The target is the polymerase nucleotidyl transferase domain-containing protein from Clostridia.

Target sequence: MNVNEVIEKAAALCRKYSAKEIILFGSRAKGTETERSDIDIAVSGVQDFGQLEEEIDALPTLYTVDLVNIDTCGNQLLKEDIEKYGRKI

Starting antibody Fv, numbered sequentially along each chain: VH: QVQLQQSGPRLVRPSQTLSLTCAISGDSVSKKLVAWSWIRQSPSRGLEWLGRTIYLVRWSNEYAVSVKSRITVNPDTSRNQFTLQLNSVTPEDTALYYCARIRLVKPGDGGHYWGQGTLVTVSS VL: QSALTQPASVSGSPGQSITISCTGTSSDIGGFDEVTWYQQHPDKAPKVLLYNVSVRPSGVSSRFSGSKSGNTASLTISGLQAEDQADYHCSSDAGSGTYVFGGGTKLTVL

Folding the sequences together gives this model.
């Protein structure tokens, strides 16, 4: 799978778990990524975030997909990065 | 598999700077969403988080209030390591020092990795 | 200074279940799910048992489970075994760019 296919499948999984917002952040949201950069996704409103994480981890890809639950995240620097540079998908 | 290997002196005199190094294998210090952390442990205070360095948009550091005026944590991308510098040490800084990889997000099976520990004594 | 409150000690008999509490505030445990539990045997580095309140890393026994309610996180050890005798620490990534530990709990298996 190419990177866009991975992002699309990850977003579909997030919607399956009732995500209210699905936000691409990190280097891919800023356009500073390399081909091997992680895929960083933040979500809000998800039901059963643990199961969503398991399904994301099961995607048949070599890309690392980092999933952040905005509703429960305590790291202020991370929240500011998502707010300022995140791109809704 | 990620491994953290600590190095540094075991004896430091009061008022000097304590310097420790944590070498990383199996991961990159530039890995996003990872807090490269220093923690110490003493019988009187238990586990005490000292500080961390994190790469997100840029390198950012966060330090415990108790040591904020004396501590620096630096990444070294060329050697794939990170360091602790604690200035103006006193005997109360005597402790077992750990470096740790503490993730901000779940990487699947999840993993926090700790170095082997370095017992540092601050004494004349 | 411990920001999170744990009991100093807990004891149990083999086969019993025990629970260790970790109480913080709405600014840490109450507000975020970034709670980690560590097991530490003598002369060893802490080992992660649970992260994000209840998630077990690969290789950690299902006898260890976690939950939280309000400002209190709980570690439950079921089917207590002699090798569970250790120190147990909780931690929280406590907003405002700080990470805090509890004071630790010594578990004795009788």
């Amino acid at each position: 799978m190419n990177v866009n296919e991975v992002i699309e499948k990850a977003a579909a999984l997030c919607r399956k778990y009732s995500a209210k917002e699905i936000i691409l952040f990190g280097s891919r949201a800023k356009g500073t990524e390399t081909e091997r950069s992680d895929i960083d996704i933040a979500v809000s409103g998800v039901q059963d975030f643990g199961q969503l994480e398991e399904e994301i981890d099961a995607l048949p890809t070599l890309y690392t997909v980092d999933l952040v639950n905005i509703d429960t995240c305590g790291n202020q620097l991370l929240k500011e990065d998502i707010e300022k540079y995140g791109r809704k998908i | 598999q990620v491994q953290l290997q600590q190095s540094g002196p075991r004896l430091v005199r009061p008022s000097q700077t304590l310097s420790l190094t944590c070498a990383i294998s199996g991961d990159s210090v530039s890995k996003k969403l990872v807090a490269w952390s220093w923690i110490r442990q003493s019988p009187s205070r238990g586990l005490e988080w000292l500080g961390r360095t994190i790469y997100l948009v840029r390198w950012s550091n966060e330090y415990a209030v108790s040591v904020k005026s004396r501590i620096t944590v630096n990444p070294d991308t060329s050697r794939n390591q990170f360091t602790l510098q604690l200035n103006s040490v006193t005997p109360e800084d005597t402790a077992l020092y750990y470096c740790a990889r503490i993730r901000l997000v779940k990487p699947g099976d999840g993993g926090h990795y700790w170095g082997q520990g370095t017992l540092v004594t601050v004494s004349s | 200074q411990s920001a999170l409150t744990q009991p100093a000690s807990v004891s149990g008999s083999p086969g019993q279940s025990i629970t260790i509490s970790c109480t913080g505030t709405s600014s840490d445990i109450g507000g975020f799910d970034e709670v980690t539990w560590y097991q530490q045997h003598p002369d060893k580095a802490p080992k992660v048992l649970l992260y994000n309140v209840s998630v077990r890393p690969s290789g950690v026994s299902s006898r260890f489970s976690g939950s939280k309610s309000g400002n209190t996180a709980s570690l439950t050890i079921s089917g207590l075994q002699a090798e569970d005798q250790a120190d147990y620490h909780c931690s929280s990534d406590a907003g405002s760019g700080t990470y805090v530990f509890g004071g630790g709990t010594k578990l004795t298996v009788l």

All structures and binding changes described here are computational predictions, not experimental observations.

Step 1 mutates light-chain aspartate 33 to glutamate. The aspartate, in CDR-L1, rests against target Thr72, and their backbones share a hydrogen bond. The mutation is predicted to be deleterious, so the starting design remains the parent, the best design so far on which each step builds. The variant has no reliable modelled pose, which leaves its contacts unknown. Since the charge is unchanged, the extra length of glutamate may be the difficulty.

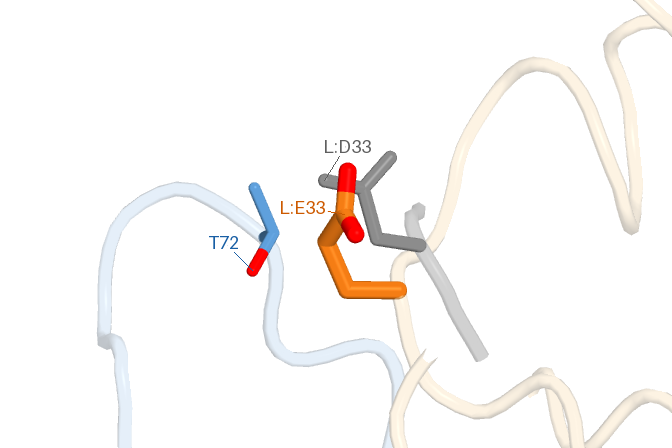
Light-chain aspartate 33 to glutamate beside target Thr72, with the old side chain in gray, the new one in orange and the target in blue. These views use one predicted model apiece and draw its polar contacts as dashes; a bond that most other predictions lack is treated as absent in the text.

Step 2 changes heavy-chain lysine 106 to serine in CDR-H3, where the lysine lies against target Glu53 and forms a salt bridge with it. The result is a predicted loss, and the lysine stays. The variant cannot be placed with confidence, but a short, uncharged serine would be unable to keep that salt bridge.

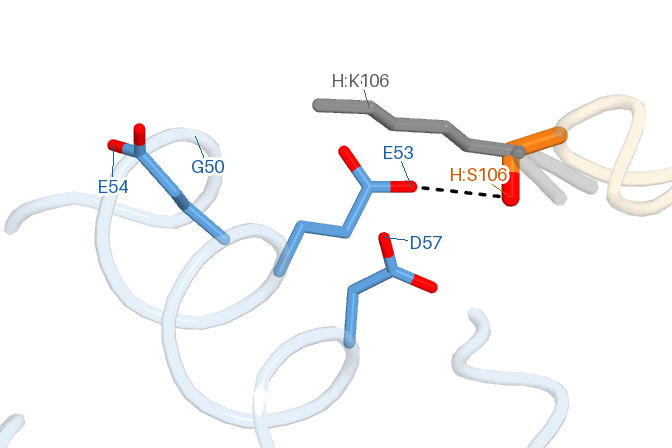
Heavy-chain lysine 106 to serine, with target Gly50, Glu53, Glu54 and Asp57.

Step 3 combines heavy-chain isoleucine 54 to phenylalanine with light-chain aspartate 33 to lysine. The isoleucine, in CDR-H2, only grazes target Asn75, while the aspartate holds target Thr72. The pair comes out behind in the prediction and is dropped. No dependable pose emerges, and the cost could lie in the added aromatic bulk, the reversed charge or both.

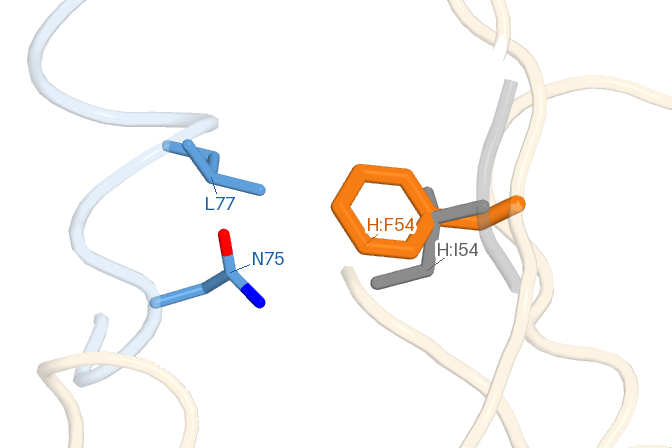
Heavy-chain isoleucine 54 to phenylalanine, laid onto the parent's pose near target Asn75 and Leu77.

In step 4, heavy-chain lysine 106, the salt-bridge partner of target Glu53, is mutated to aspartate. This is predicted to be deleterious, and the parent is kept. The new contacts are uncertain, although a carboxylate would probably be repelled by this acidic stretch of the target. Together with the serine variant, the result suggests that the position benefits from a long, positively charged side chain.

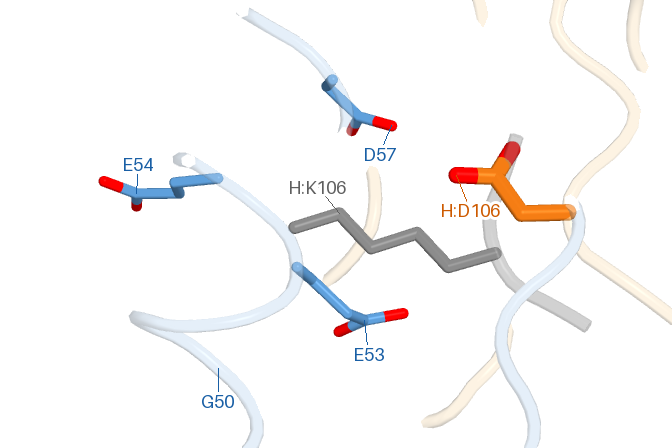
Heavy-chain lysine 106 to aspartate, with target Gly50, Glu53, Glu54 and Asp57.

Step 5 mutates light-chain phenylalanine 32 to methionine. This CDR-L1 ring lies across target Thr72, Cys73 and Gly74. The modelled interface deteriorates, so phenylalanine is retained. Without a trustworthy pose the reason is conjectural, but a flexible methionine may cover this target loop less well than a broad, flat ring.

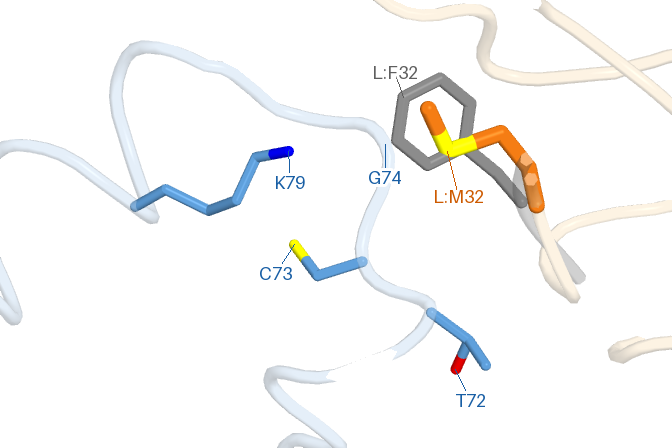
Light-chain phenylalanine 32 to methionine, with target Thr72, Cys73, Gly74 and Lys79.

Step 6 changes light-chain aspartate 33 to leucine, at the contact with target Thr72. The variant comes out behind in the prediction and is set aside. Its position on the target is unresolved. Leucine branches much as aspartate does but is nonpolar, so a similar outline is apparently not enough here.

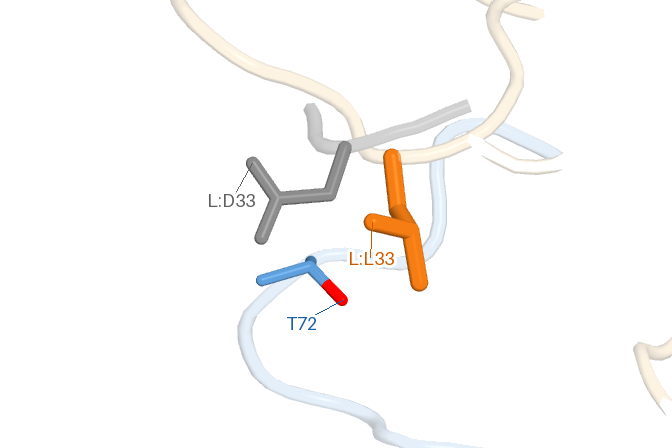
Light-chain aspartate 33 to leucine, beside target Thr72.

Step 7 mutates heavy-chain valine 57 to serine in CDR-H2. The valine sits against target Lys30 and Tyr85. The mutation is predicted to be beneficial, and this variant becomes the parent. Serine keeps both contacts and adds hydrogen bonds to target Lys30 and Asp81, with its backbone also bonding to Asp81. Elsewhere, the salt bridge from heavy-chain Lys31 to target Asp38 is lost. A small hydroxyl side chain probably suits these charged neighbours because it offers a hydrogen-bonding partner where valine offers only methyl groups.

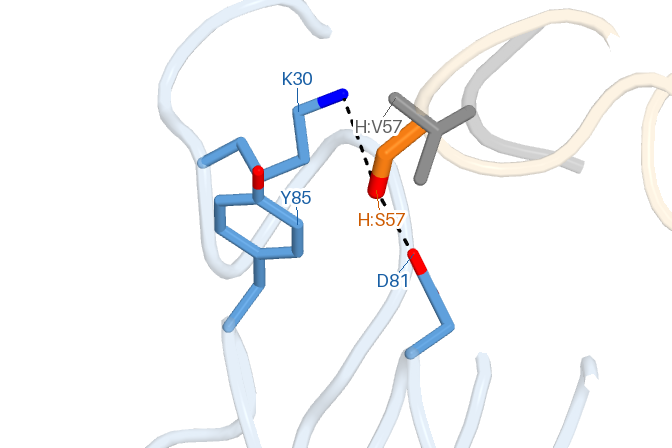
Heavy-chain valine 57 to serine, with target Lys30, Asp81 and Tyr85.

Step 8 changes heavy-chain leucine 104 to phenylalanine, at a CDR-H3 position in contact with target Asn75. A predicted loss follows, and leucine stays. The ring still touches Asn75 but finds no new partner, and heavy-chain Lys106 loses a salt bridge that it makes to target Asp57 in the parent. The larger residue may disturb the loop enough to move its neighbour.

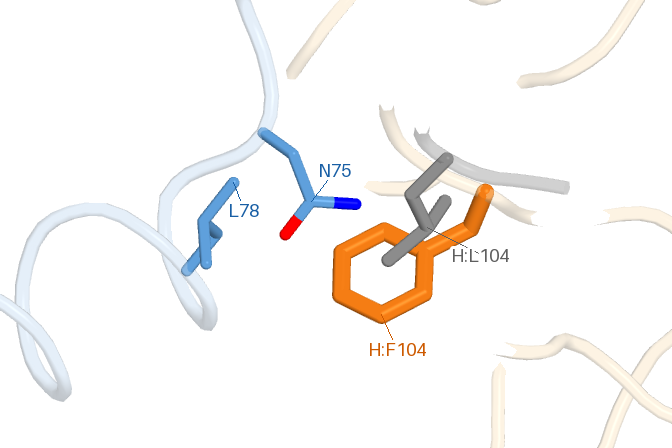
Heavy-chain leucine 104 to phenylalanine, with target Asn75 and Leu78.

Step 9 pairs heavy-chain valine 105 to asparagine with light-chain glycine 95 to glutamine. In the parent, the CDR-H3 valine presses against target Asp66, and the CDR-L3 glycine makes a backbone-to-backbone hydrogen bond with target Gly74. The predicted loss is large, and neither mutation is kept. There is no reliable pose to inspect. Asparagine may pack poorly against the target strand, and glutamine may hinder a backbone shape that glycine allows, but this step cannot separate the two effects.

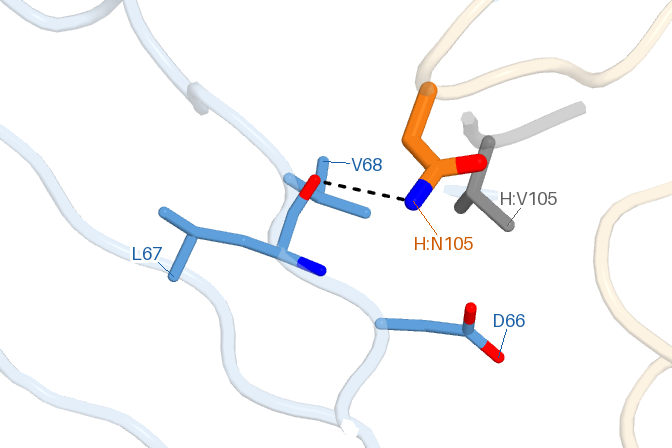
Heavy-chain valine 105 to asparagine, with target Asp66, Leu67 and Val68.

Step 10 combines heavy-chain serine 57 to histidine with heavy-chain valine 105 to asparagine. The serine hydrogen-bonds to target Lys30 and Asp81 and touches Tyr85, while the valine meets target Asp66. The variant comes out far behind in the prediction, leaving the parent unchanged. Its contacts cannot be assigned with confidence. Heavy-chain Asn105 is common to this step and the previous one, which casts suspicion on it, although histidine could also be too bulky for the serine's site.

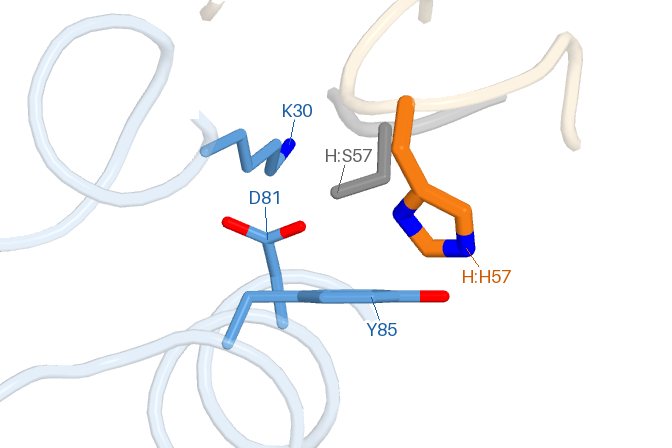
Heavy-chain serine 57 to histidine, with target Lys30, Asp81 and Tyr85.

Step 11 mutates heavy-chain arginine 103 to histidine and light-chain aspartate 33 to tyrosine. The CDR-H3 arginine forms a salt bridge with target Asp66, and the aspartate has its packing and backbone bond with target Thr72. The modelled interface deteriorates, and both mutations are discarded. Histidine makes no lasting target contact, while tyrosine touches Thr72 without the backbone bond. Light-chain Phe32 also loses contact with target Thr72 and Cys73, and light-chain Glu34 with Cys73, although heavy-chain Val105 gains contact with target Val68. Either the missing salt bridge or the loosened CDR-L1 could account for the result.

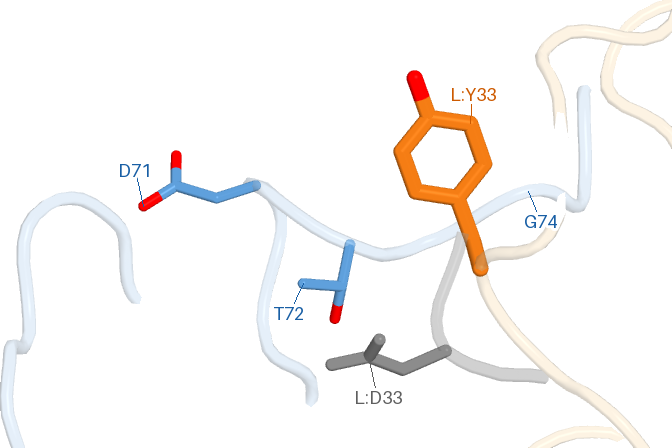
Light-chain aspartate 33 to tyrosine, with target Asp71, Thr72 and Gly74.

Step 12 changes heavy-chain valine 105 to alanine, trimming the side chain that rests on target Asp66. This is predicted to be strongly deleterious, so valine remains. No convincing pose is obtained, but here the effect belongs to a single position. Valine's branched, nonpolar bulk probably fills space against the target strand, which would also fit the large predicted losses of both variants carrying asparagine there.

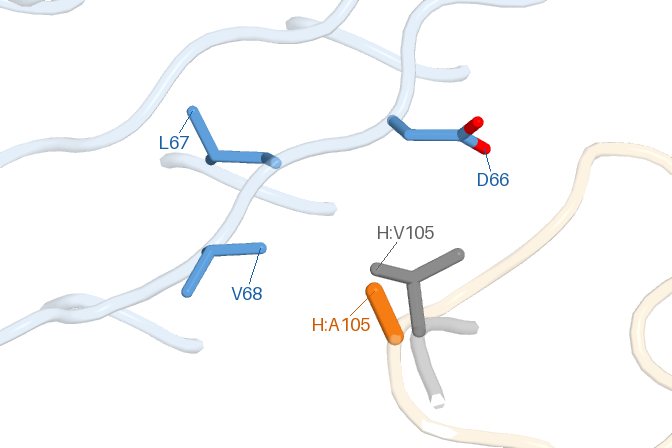
Heavy-chain valine 105 to alanine, with target Asp66, Leu67 and Val68.

Step 13 mutates heavy-chain lysine 32 to arginine in CDR-H1. In the parent, the lysine makes only glancing contact with target Ser27 and Thr32. The modelled interface improves, and the variant becomes the parent. Arginine lies against target Gly26 and forms salt bridges with target Asp40 and Asp81, while heavy-chain Lys31 regains its bridge to target Asp38. Both lysine and arginine are positive, so the advantage probably comes from the reach and broad hydrogen-bonding edge of the guanidinium group.

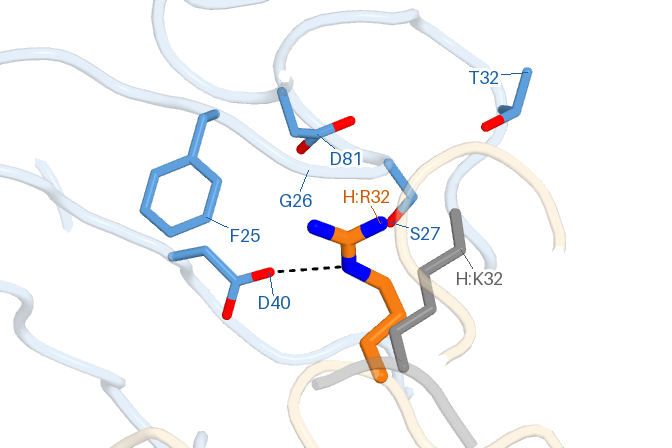
Heavy-chain lysine 32 to arginine, with target Phe25, Gly26, Ser27, Thr32, Asp40 and Asp81.

Step 14 changes light-chain glutamate 34 to aspartate. This CDR-L1 glutamate touches target Cys73 and hydrogen-bonds to the backbone of target Gly74. The outcome is a predicted gain, and the mutation is carried forward. Aspartate keeps the hydrogen bond but gives up the Cys73 contact, so the contacts alone do not explain the gain. One possibility is that a shorter side chain sacrifices less freedom of motion in making the same bond.

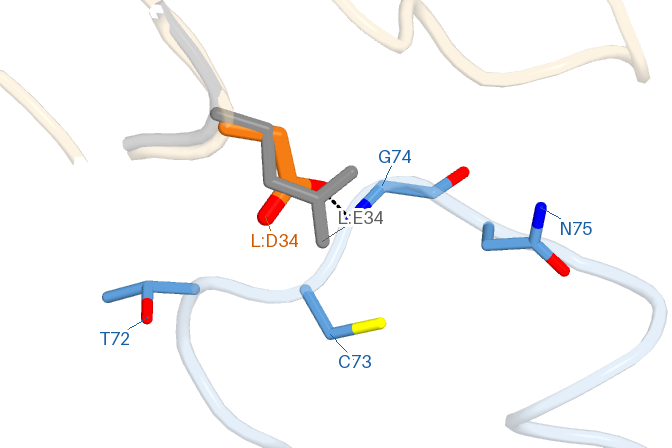
Light-chain glutamate 34 to aspartate, with target Thr72, Cys73, Gly74 and Asn75.

Step 15 mutates light-chain aspartate 33 to threonine. The aspartate still lies against target Thr72, bonded backbone to backbone. The variant comes out behind in the prediction and is not kept. Threonine preserves both interactions and adds a hydrogen bond to Thr72. However, light-chain Phe32 loses its Thr72 contact, and light-chain Asp93 exchanges a hydrogen bond to target Asn75 for packing against target Gly74. These neighbouring changes may outweigh the new bond. Every replacement tried at this position is consistent with a short, acidic residue helping to organize the light-chain loops.

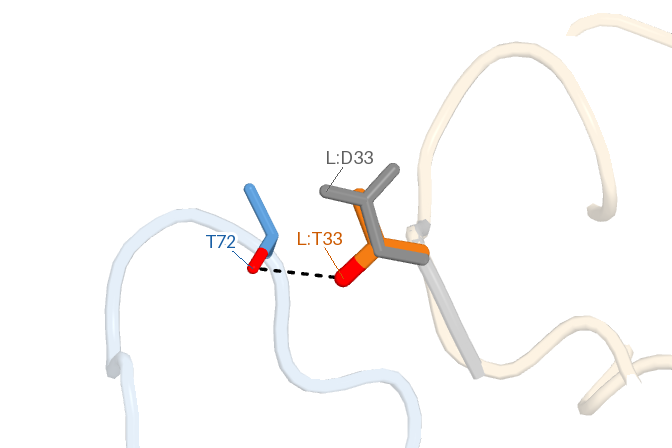
Light-chain aspartate 33 to threonine, beside target Thr72.

Step 16 makes two CDR-H2 mutations, heavy-chain arginine 58 to lysine and heavy-chain serine 60 to glycine. The arginine has no persistent target contact, and the serine rests on target Leu77. The pair comes out ahead in the prediction, and both are kept. Lysine likewise has no steady partner and glycine only brushes Leu77, but heavy-chain Leu104 now reaches target Leu78. A small resettling of the loops may be responsible, though neither mutation can be credited alone.

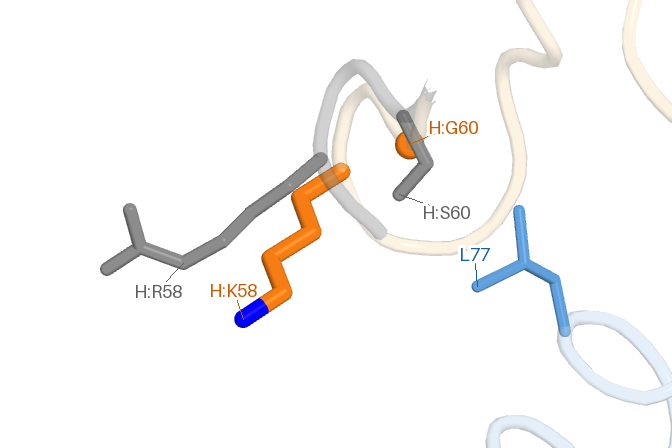
Heavy-chain serine 60 to glycine and arginine 58 to lysine, with target Leu77.

The step 16 variant is the best overall and comes out far ahead of the starting design in the prediction, with a confidently modelled interface. It carries heavy-chain Arg32, Ser57, Lys58 and Gly60, together with light-chain Asp34.

Final sequence: VH: QVQLQQSGPRLVRPSQTLSLTCAISGDSVSKRLVAWSWIRQSPSRGLEWLGRTIYLSKWGNEYAVSVKSRITVNPDTSRNQFTLQLNSVTPEDTALYYCARIRLVKPGDGGHYWGQGTLVTVSS VL: QSALTQPASVSGSPGQSITISCTGTSSDIGGFDDVTWYQQHPDKAPKVLLYNVSVRPSGVSSRFSGSKSGNTASLTISGLQAEDQADYHCSSDAGSGTYVFGGGTKLTVL

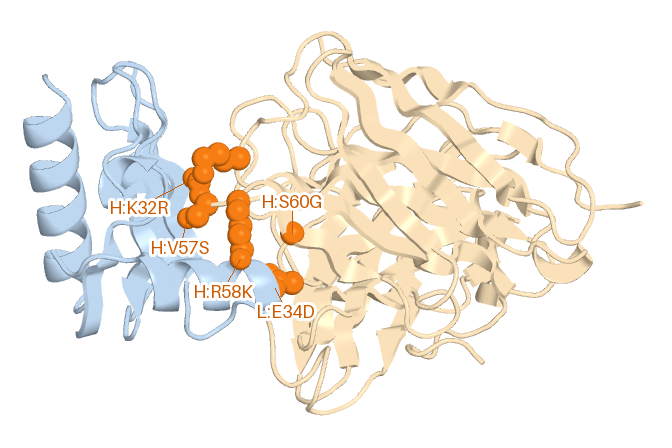
The final complex, with the target in pale blue, the antibody in pale orange and side chains that differ from the start as orange spheres.

Against this target, the predictions favor long, positive side chains facing the acidic residues. In the final model, heavy-chain Lys31, Arg32, Arg103 and Lys106 pair with target Asp38, Asp40, Asp66 and Asp57, respectively. Heavy-chain Leu33, Leu56 and Leu104 supply nonpolar packing around target Leu78, and the branched heavy-chain Val105 sits against target Asp66. Beside target Lys30 and Asp81, the preference at heavy-chain position 57 is for a small hydrogen-bonding residue.

Along the target loop from Thr72 to Asn75, the predictions favor the ring of light-chain Phe32 and the short carboxylates of light-chain Asp33 and Asp34, with light-chain Asp93 and the backbone of Gly95 adding hydrogen bonds. They argue against shrinking heavy-chain Val105, removing or reversing the charge of heavy-chain Lys106, enlarging heavy-chain Leu104 to a ring, and replacing light-chain Phe32 or Asp33, even with a chemically similar residue.